# Sequence edits in a nanobody designed against an acyl-CoA thioesterase

The target was an acyl-CoA thioesterase from a Gemmatimonadota bacterium.

Target sequence: MGVAYHTHYLVWCEVARTDHMRRRGVTYRELEGQGLRLAVVEASVRYRQPARYDDLLSVRCWVREVASRRVVFGYAIDRPADGTLLATAQTALIALDGGHHMSSIPDVVRSRLGAVPDPVRL

Starting nanobody, numbered sequentially along the chain: QVQLVESVGGLVQPGDSLRLSCAASGPISSDFAAAWFRQVPGKEREFVSHIGYDGSTNYADSVEGRFTISRDSAKRTVYLQMNTLAPEDTAAYYCAAATWGSISSPEDWVRISWGQGTLVTVSS

Predicted starting complex, target first:
Amino acid sequence: MGVAYHTHYLVWCEVARTDHMRRRGVTYRELEGQGLRLAVVEASVRYRQPARYDDLLSVRCWVREVASRRVVFGYAIDRPADGTLLATAQTALIALDGGHHMSSIPDVVRSRLGAVPDPVRL
Amino acid sequence: QVQLVESVGGLVQPGDSLRLSCAASGPISSDFAAAWFRQVPGKEREFVSHIGYDGSTNYADSVEGRFTISRDSAKRTVYLQMNTLAPEDTAAYYCAAATWGSISSPEDWVRISWGQGTLVTVSS
């Protein structure tokens, strides 16, 4: 079933996203302290080339869009040994409060996440 | 380059416990994100468990409640405690870790390194 492939790349996308955010001073722990969490509401993966599970991978992560209540991340999964683009991905996240209602992303958090043009076609 | 060295697996009986370790060396942060995957010969490698930078954990449905992932940041080692093992858990277990490319690398990407795998056999 296709869930294993989505779980595989999306696990690494989550790691890359969390690292991207953390380097910019945005952590889930800090958001939790404010009564907020970011939740993935959409995810997509486009497979470009076949890969072996034991390939060394590089996962790039950037912000595509930052809005008042949502943020969209883009990802590129490369095999650095030969420079092959293996897959691209995108996730959209929304802020939820403790009641699971959509909430605004704090301005300070939004200012730390800078949107950039896509470095690759998704 | 980051190197990952898994502990020796083993042959165990159904119901037994086994703890795997995966020690990271090289340019890696003490709070690195890591995961365990497993592969039965002739099948695709499947996700087992993940631990994030903040210590958050996630488990495949087939192992939740029986397996526990943890990290010792001082030793740069991640563990997989496997309890209530069943023949269906027989597989090669691989650890993986996310690392940065260089000291001054762009904050936009991580690199995924894999261990060579360790065999766990649960007799039937």

All structures, and all gains, losses and neutral effects described here, were computed rather than measured.

## Step 1. E107G

The starting nanobody was the first template, the design to be edited and used for comparison. E107G removed a CDR3 glutamate that only grazed target R24. Applied to this binder, the edit was predicted to be detrimental to binding, and it was discarded. G107 made no lasting contact, although binder N58 gained a hydrogen bond to target E14. Glycine may have made the loop more flexible and thus costlier to order against the target.

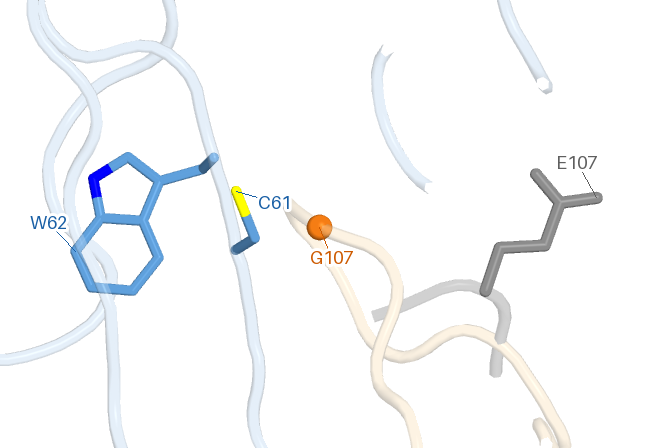
E107G near target C61 and W62, with the old binder superposed on the new pose (old side chain gray, new orange, target residues blue). These views use one predicted model apiece and draw its polar contacts as dashes; some don't hold up in repeat predictions, and the text doesn't count them.

## Step 2. A35Y

A35Y enlarged a CDR1 alanine that rested against target W12. Carrying this edit, the binder was predicted to be severely impaired relative to the template, which was retained. The variant could not be placed reliably on the target, so its contacts were unknown. A tyrosine ring probably did not fit where a methyl group had met the tryptophan.

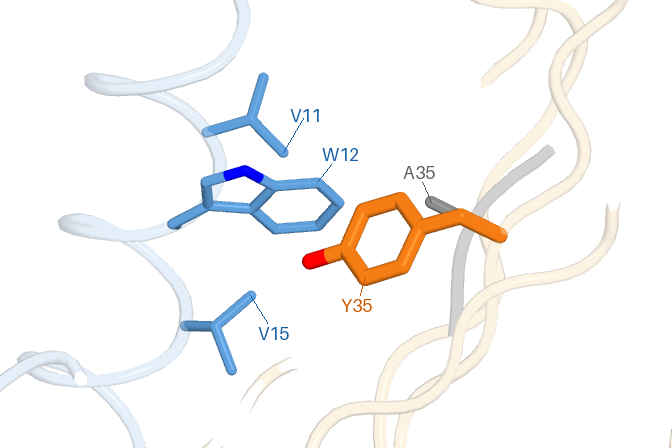
A35Y with target V11, W12 and V15.

## Step 3. Y53R+D108L

Y53R+D108L altered two loops. Binder Y53, in CDR2, lay against target T18 and R22. In CDR3, D108 formed a hydrogen bond with target H20, a salt bridge with R24 and a main-chain hydrogen bond with C61. The variant was predicted to bind less avidly than the template and was set aside.

R53 paired with target D19 but approached the positively charged R22. L108 kept the main-chain bond and touched target D19, H20 and R23, giving up both polar side-chain interactions. Either the repulsion or the lost pairing could have been responsible.

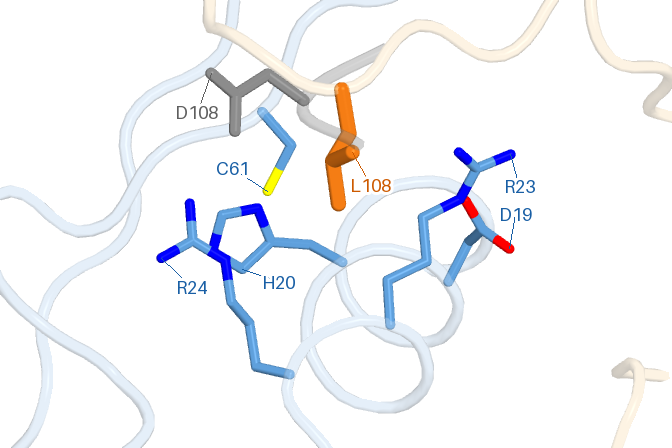
D108L with target D19, H20, R23, R24 and C61.

## Step 4. E107I

E107I revisited the CDR3 glutamate that had marginal contact with target R24. Given this edit, the variant was expected to surpass the template in binding, and it became the new template. I107 settled against target R60, W62 and P119. In the binder's framework, E44 gained contact with target A4, including a hydrogen bond to its backbone, and R45 gained a backbone hydrogen bond to target H8. Since glycine had fared poorly here, the benefit probably came from added nonpolar surface rather than from simply removing a charge.

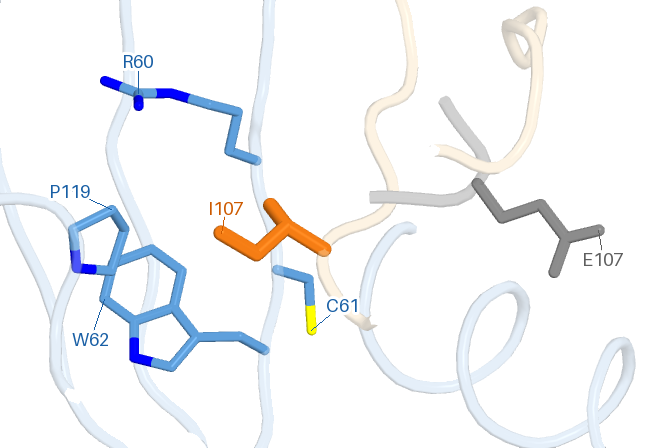
E107I with target R60, C61, W62 and P119, the old binder superposed on the new pose.

## Step 5. A98I+S113D

A98I+S113D changed two lightly engaged CDR3 residues: A98 brushed target V15, and S113 brushed target L56. Together, the edits were predicted to be strongly detrimental, and neither was kept. I98 contacted target W12 and V15, and D113 lay against target L56. However, binder D31 lost its salt bridge with target R22, A33 its contact with target V15, and E44 its bond to target A4. The isoleucine may have displaced its neighbours, or the carboxylate may have been ill suited to a leucine surface.

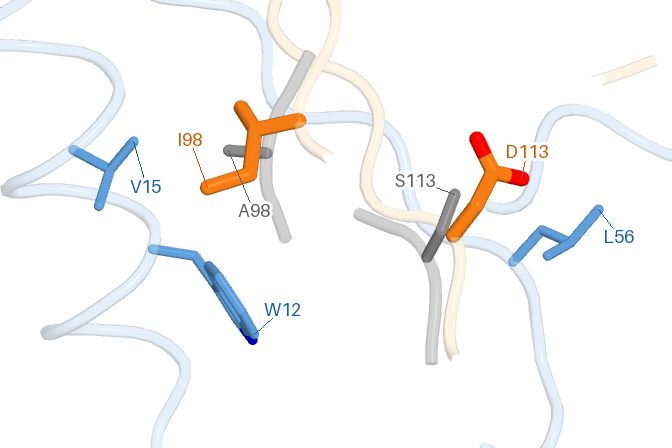
A98I+S113D with target W12, V15 and L56.

## Step 6. Y53L+G101K

Y53L+G101K replaced the CDR2 tyrosine, now against target V15, D19 and R22, and a CDR3 glycine whose backbone bonded to target R23. With both edits, the binder was modelled as impaired relative to the template, and the pair was dropped. L53 still reached target D19 and R22 but not V15, while K101 found no stable partner. Binder D31 and E44 lost their respective links to target R22 and A4. Losing the ring could have mattered, as could placing lysine near an arginine-rich helix.

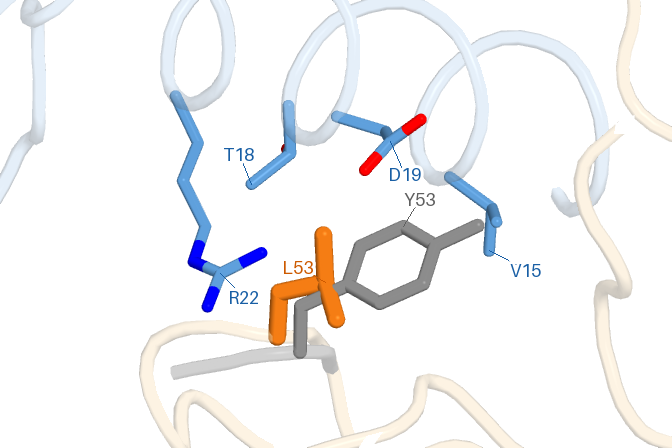
Y53L with target V15, T18, D19 and R22.

## Step 7. V110L

V110L lengthened a CDR3 valine that contacted target A16, D19 and V59 and shared a main-chain hydrogen bond with the last. The variant was predicted to bind about as well as the template, which stayed unchanged. L110 preserved that bond and the contact with target A16. Binder A98 and W114 gained contacts with target W12 and H8, respectively, whereas D31 lost its salt bridge and R45 its hold on target H8. These shifts may have roughly cancelled.

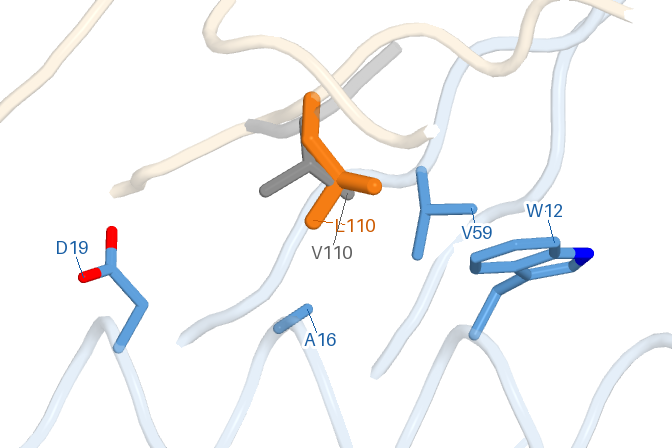
V110L with target W12, A16, D19 and V59.

## Step 8. D54N+D108E

D54N+D108E made two conservative substitutions. Binder D54, in CDR2, had a backbone hydrogen bond to target R29. Binder D108 engaged target H20, R23, R24 and C61 while lying near the like-charged D19. Given these edits, the variant was expected to fall short of the template in binding and was not adopted.

N54 had no persistent contact, but E108 retained the hydrogen bonds and salt bridge. Binder P106 gained a backbone bond to target R24, while the framework lost interactions with target A4 and H8. The contacts did not reveal which edit was costly.

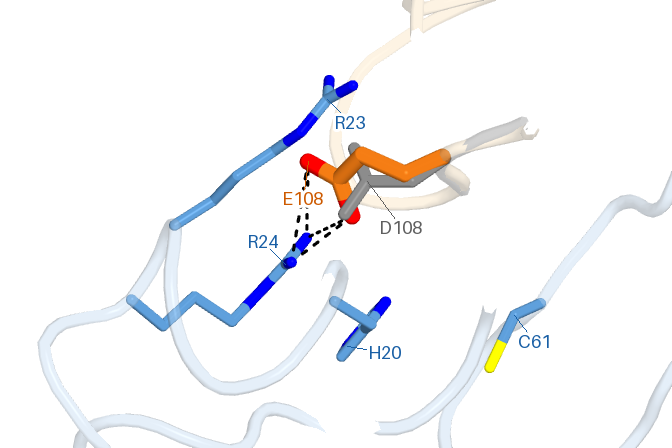
D108E with target H20, R23, R24 and C61.

## Step 9. S113G

S113G removed the side chain of a serine at the end of CDR3 that skimmed target L56. The edit was predicted to be detrimental to binding, so serine stayed. G113 touched target L56 just as lightly, and binder E44 parted from target A4. Nothing local explained the decline, although greater backbone freedom may have contributed.

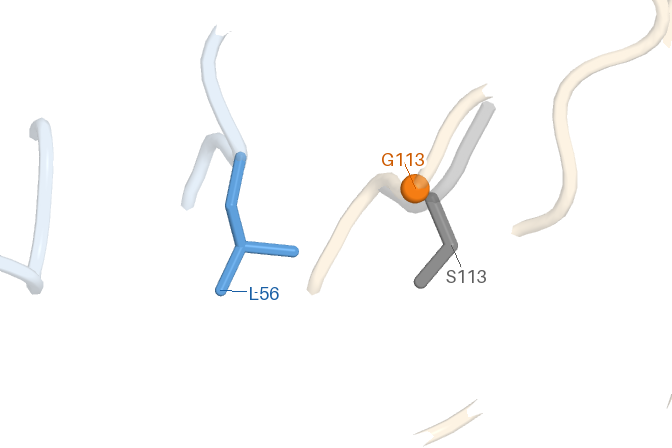
S113G beside target L56.

## Step 10. V110G+R111Q

V110G+R111Q altered adjacent CDR3 residues. V110 sat against target A16, D19 and V59, and R111 against target S58 and P80. Carrying the pair, the binder was computed to be weaker than the template and was rejected. G110 kept only its main-chain bond to target V59, and Q111 scarcely reached target L56, L57 and S58. Binder W100 and I112 gained contacts, but D31, E44 and R45 each lost one. Reduced side-chain packing at either edited position plausibly explained the result.

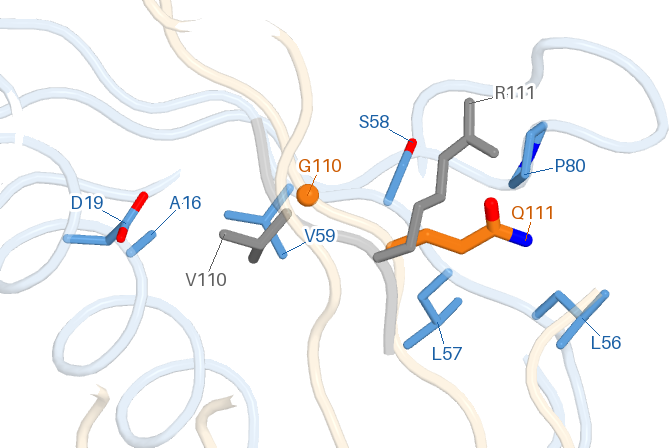
V110G+R111Q with target A16, D19, L56, L57, S58, V59 and P80.

## Step 11. Y53I+A98G

Y53I+A98G exchanged the CDR2 ring that covered target V15, D19 and R22, and removed the CDR3 methyl group near target V15. This variant was predicted to bind less avidly than the template and went no further. I53 contacted target D19 and R22, adding a backbone hydrogen bond to the latter, while G98 made no regular contact. Neither position now reached target V15, suggesting poorer coverage of the helix, though the two effects could not be separated.

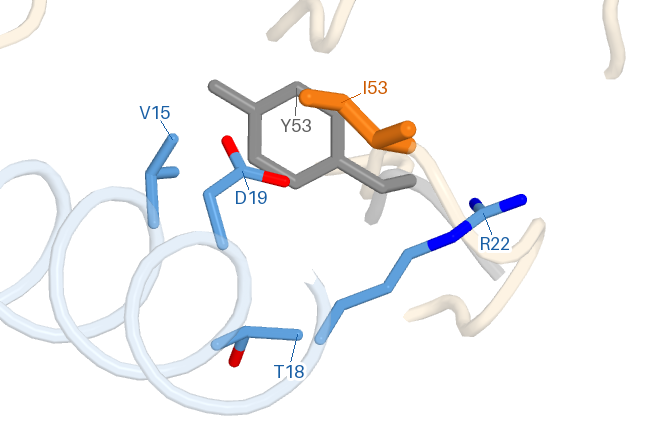
Y53I with target V15, T18, D19 and R22.

## Step 12. G52N+V110L

G52N+V110L changed a CDR2 glycine with no consistent target contact and the CDR3 valine lying against target A16, D19 and V59. Given both edits, the variant was expected to outperform the template in binding, and both were carried forward alongside E107I.

N52 reached target T18. L110 met target V15 and A16, kept the main-chain bond to V59 and added a backbone hydrogen bond to S58. Because V110L alone had been neutral on the same template, the gain appeared to require N52, acting alone or with the leucine.

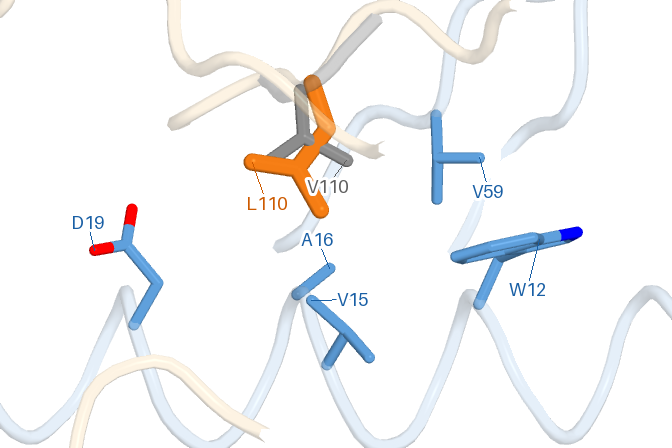
V110L with target W12, V15, A16, D19 and V59.

## Step 13. A35P+S102I

A35P+S102I replaced the CDR1 alanine on target W12 and a CDR3 serine in glancing contact with target R23. Applied to this binder, the pair was predicted to hinder binding and was discarded. P35 touched target V11 instead of W12, and I102 found no steady partner. Binder H50 lost its contact with target V11, while S105 and L110 lost backbone bonds to target R24 and S58. Proline, which lacks an amide hydrogen, may have disturbed its strand, but a cost from I102 was not excluded.

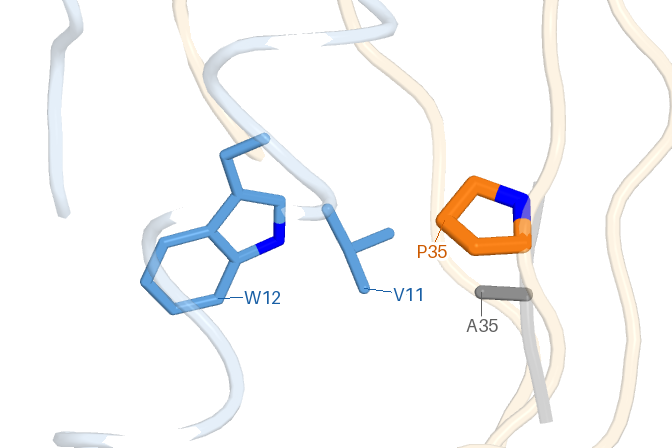
A35P with target V11 and W12.

## Step 14. R111Y

R111Y substituted an aromatic ring for the CDR3 arginine that leaned on target P80. Carrying it, the binder was predicted to be greatly impaired relative to the template, and arginine was retained. No dependable binding arrangement emerged, leaving the cause uncertain. A rigid ring may have disrupted the segment in which the flanking binder residues paired with the target's strand.

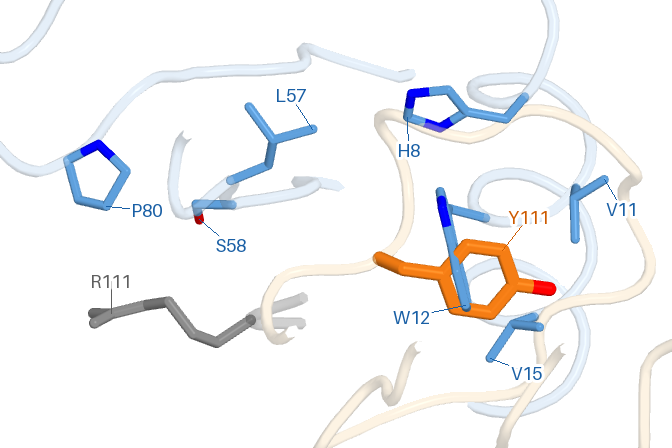
R111Y with target H8, V11, W12, V15, L57, S58 and P80, the variant superposed on the earlier design's pose.

## Step 15. Y53W+P106L

Y53W+P106L changed the CDR2 tyrosine, then against target T18 and R22, and a CDR3 proline on target V116. The variant was predicted to bind more avidly than the template and replaced it.

W53 kept the tyrosine's partners, and L106 covered target G114 as well as V116. Binder S102 gained a hydrogen bond to target R23, and I103 met target R60. Meanwhile, binder N52 left target T18, and I107 left target R60 and W62. The broader ring, a resettling of CDR3 without proline, or both could have supplied the gain.

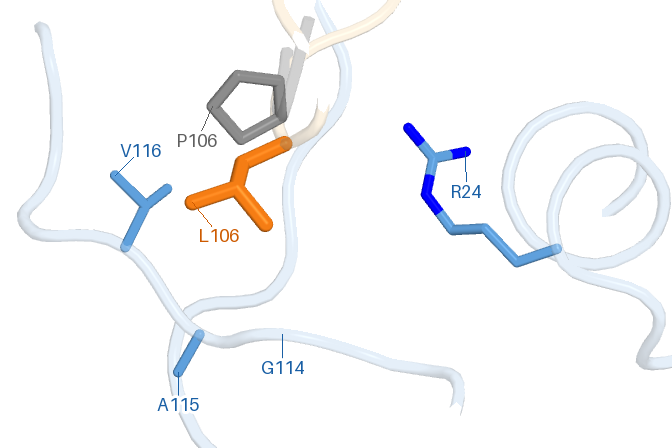
P106L with target R24, G114, A115 and V116.

## Step 16. G101F+I107E

G101F+I107E altered two CDR3 residues: G101, which hardly reached target R23, and I107, which rested on target P119. Given these edits, the variant was expected to fall far short of the template in binding and was rejected.

F101 made no sustained contact, while E107 remained against target P119. Binder R45, H50 and N52 gained interactions, but S102, I103 and S105 lost theirs with target R23, R60 and R24, respectively. A cost from restoring glutamate would agree with step 4, although phenylalanine may also have distorted the loop.

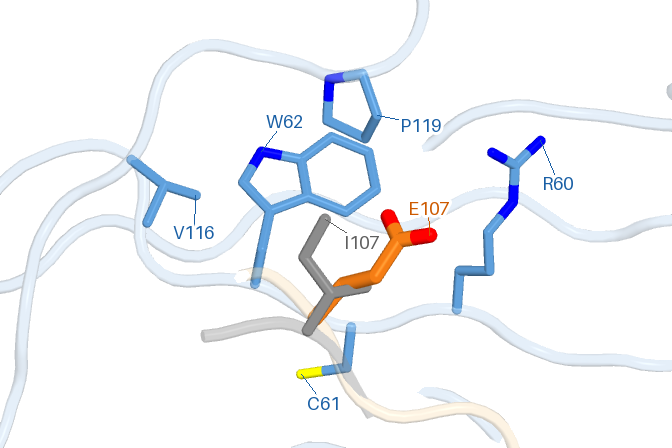
I107E with target R60, C61, W62, V116 and P119.

## The resulting design and the target's preferences

The best design came from step 15 and carried G52N+Y53W+P106L+E107I+V110L. It was predicted to bind far better than the starting nanobody, with a confidently modelled interface.

Final sequence: QVQLVESVGGLVQPGDSLRLSCAASGPISSDFAAAWFRQVPGKEREFVSHINWDGSTNYADSVEGRFTISRDSAKRTVYLQMNTLAPEDTAAYYCAAATWGSISSLIDWLRISWGQGTLVTVSS

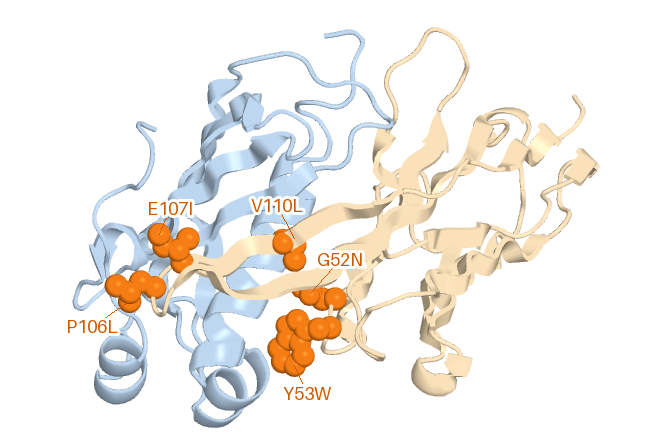
The final complex, with the target pale blue, the binder pale orange and side chains differing from the start as orange spheres.

The predictions favored a CDR3 that ran along the target's strand, with binder residues 108, 110 and 112 forming main-chain hydrogen bonds to target C61, V59 and L57. Binder A35, A96, A98, L110 and I112 clustered around target W12, while binder W100 covered target D19, R22 and R23. Aspartate at binder position 108 complemented target H20 and R24, although its replacements were tested only in pairs.

Around this core, the models favored aliphatic binder side chains: isoleucine at 107, the only gain from a single edit, leucine or valine at 110, and leucine at 106. In CDR2 they favored asparagine at 52 and a large aromatic residue at 53, facing target T18 and R22. Support for W53 and L106 applied to the two together.

The predictions argued against tyrosine at binder positions 35 and 111, where alanine and arginine were preferred, and against glycine at 107 and 113. Less conclusively, paired edits discouraged changing A98, replacing G101 with a large residue, or removing the ring at 53. Added bulk appeared useful where it met target surface and left the W12 cluster and strand pairing in place.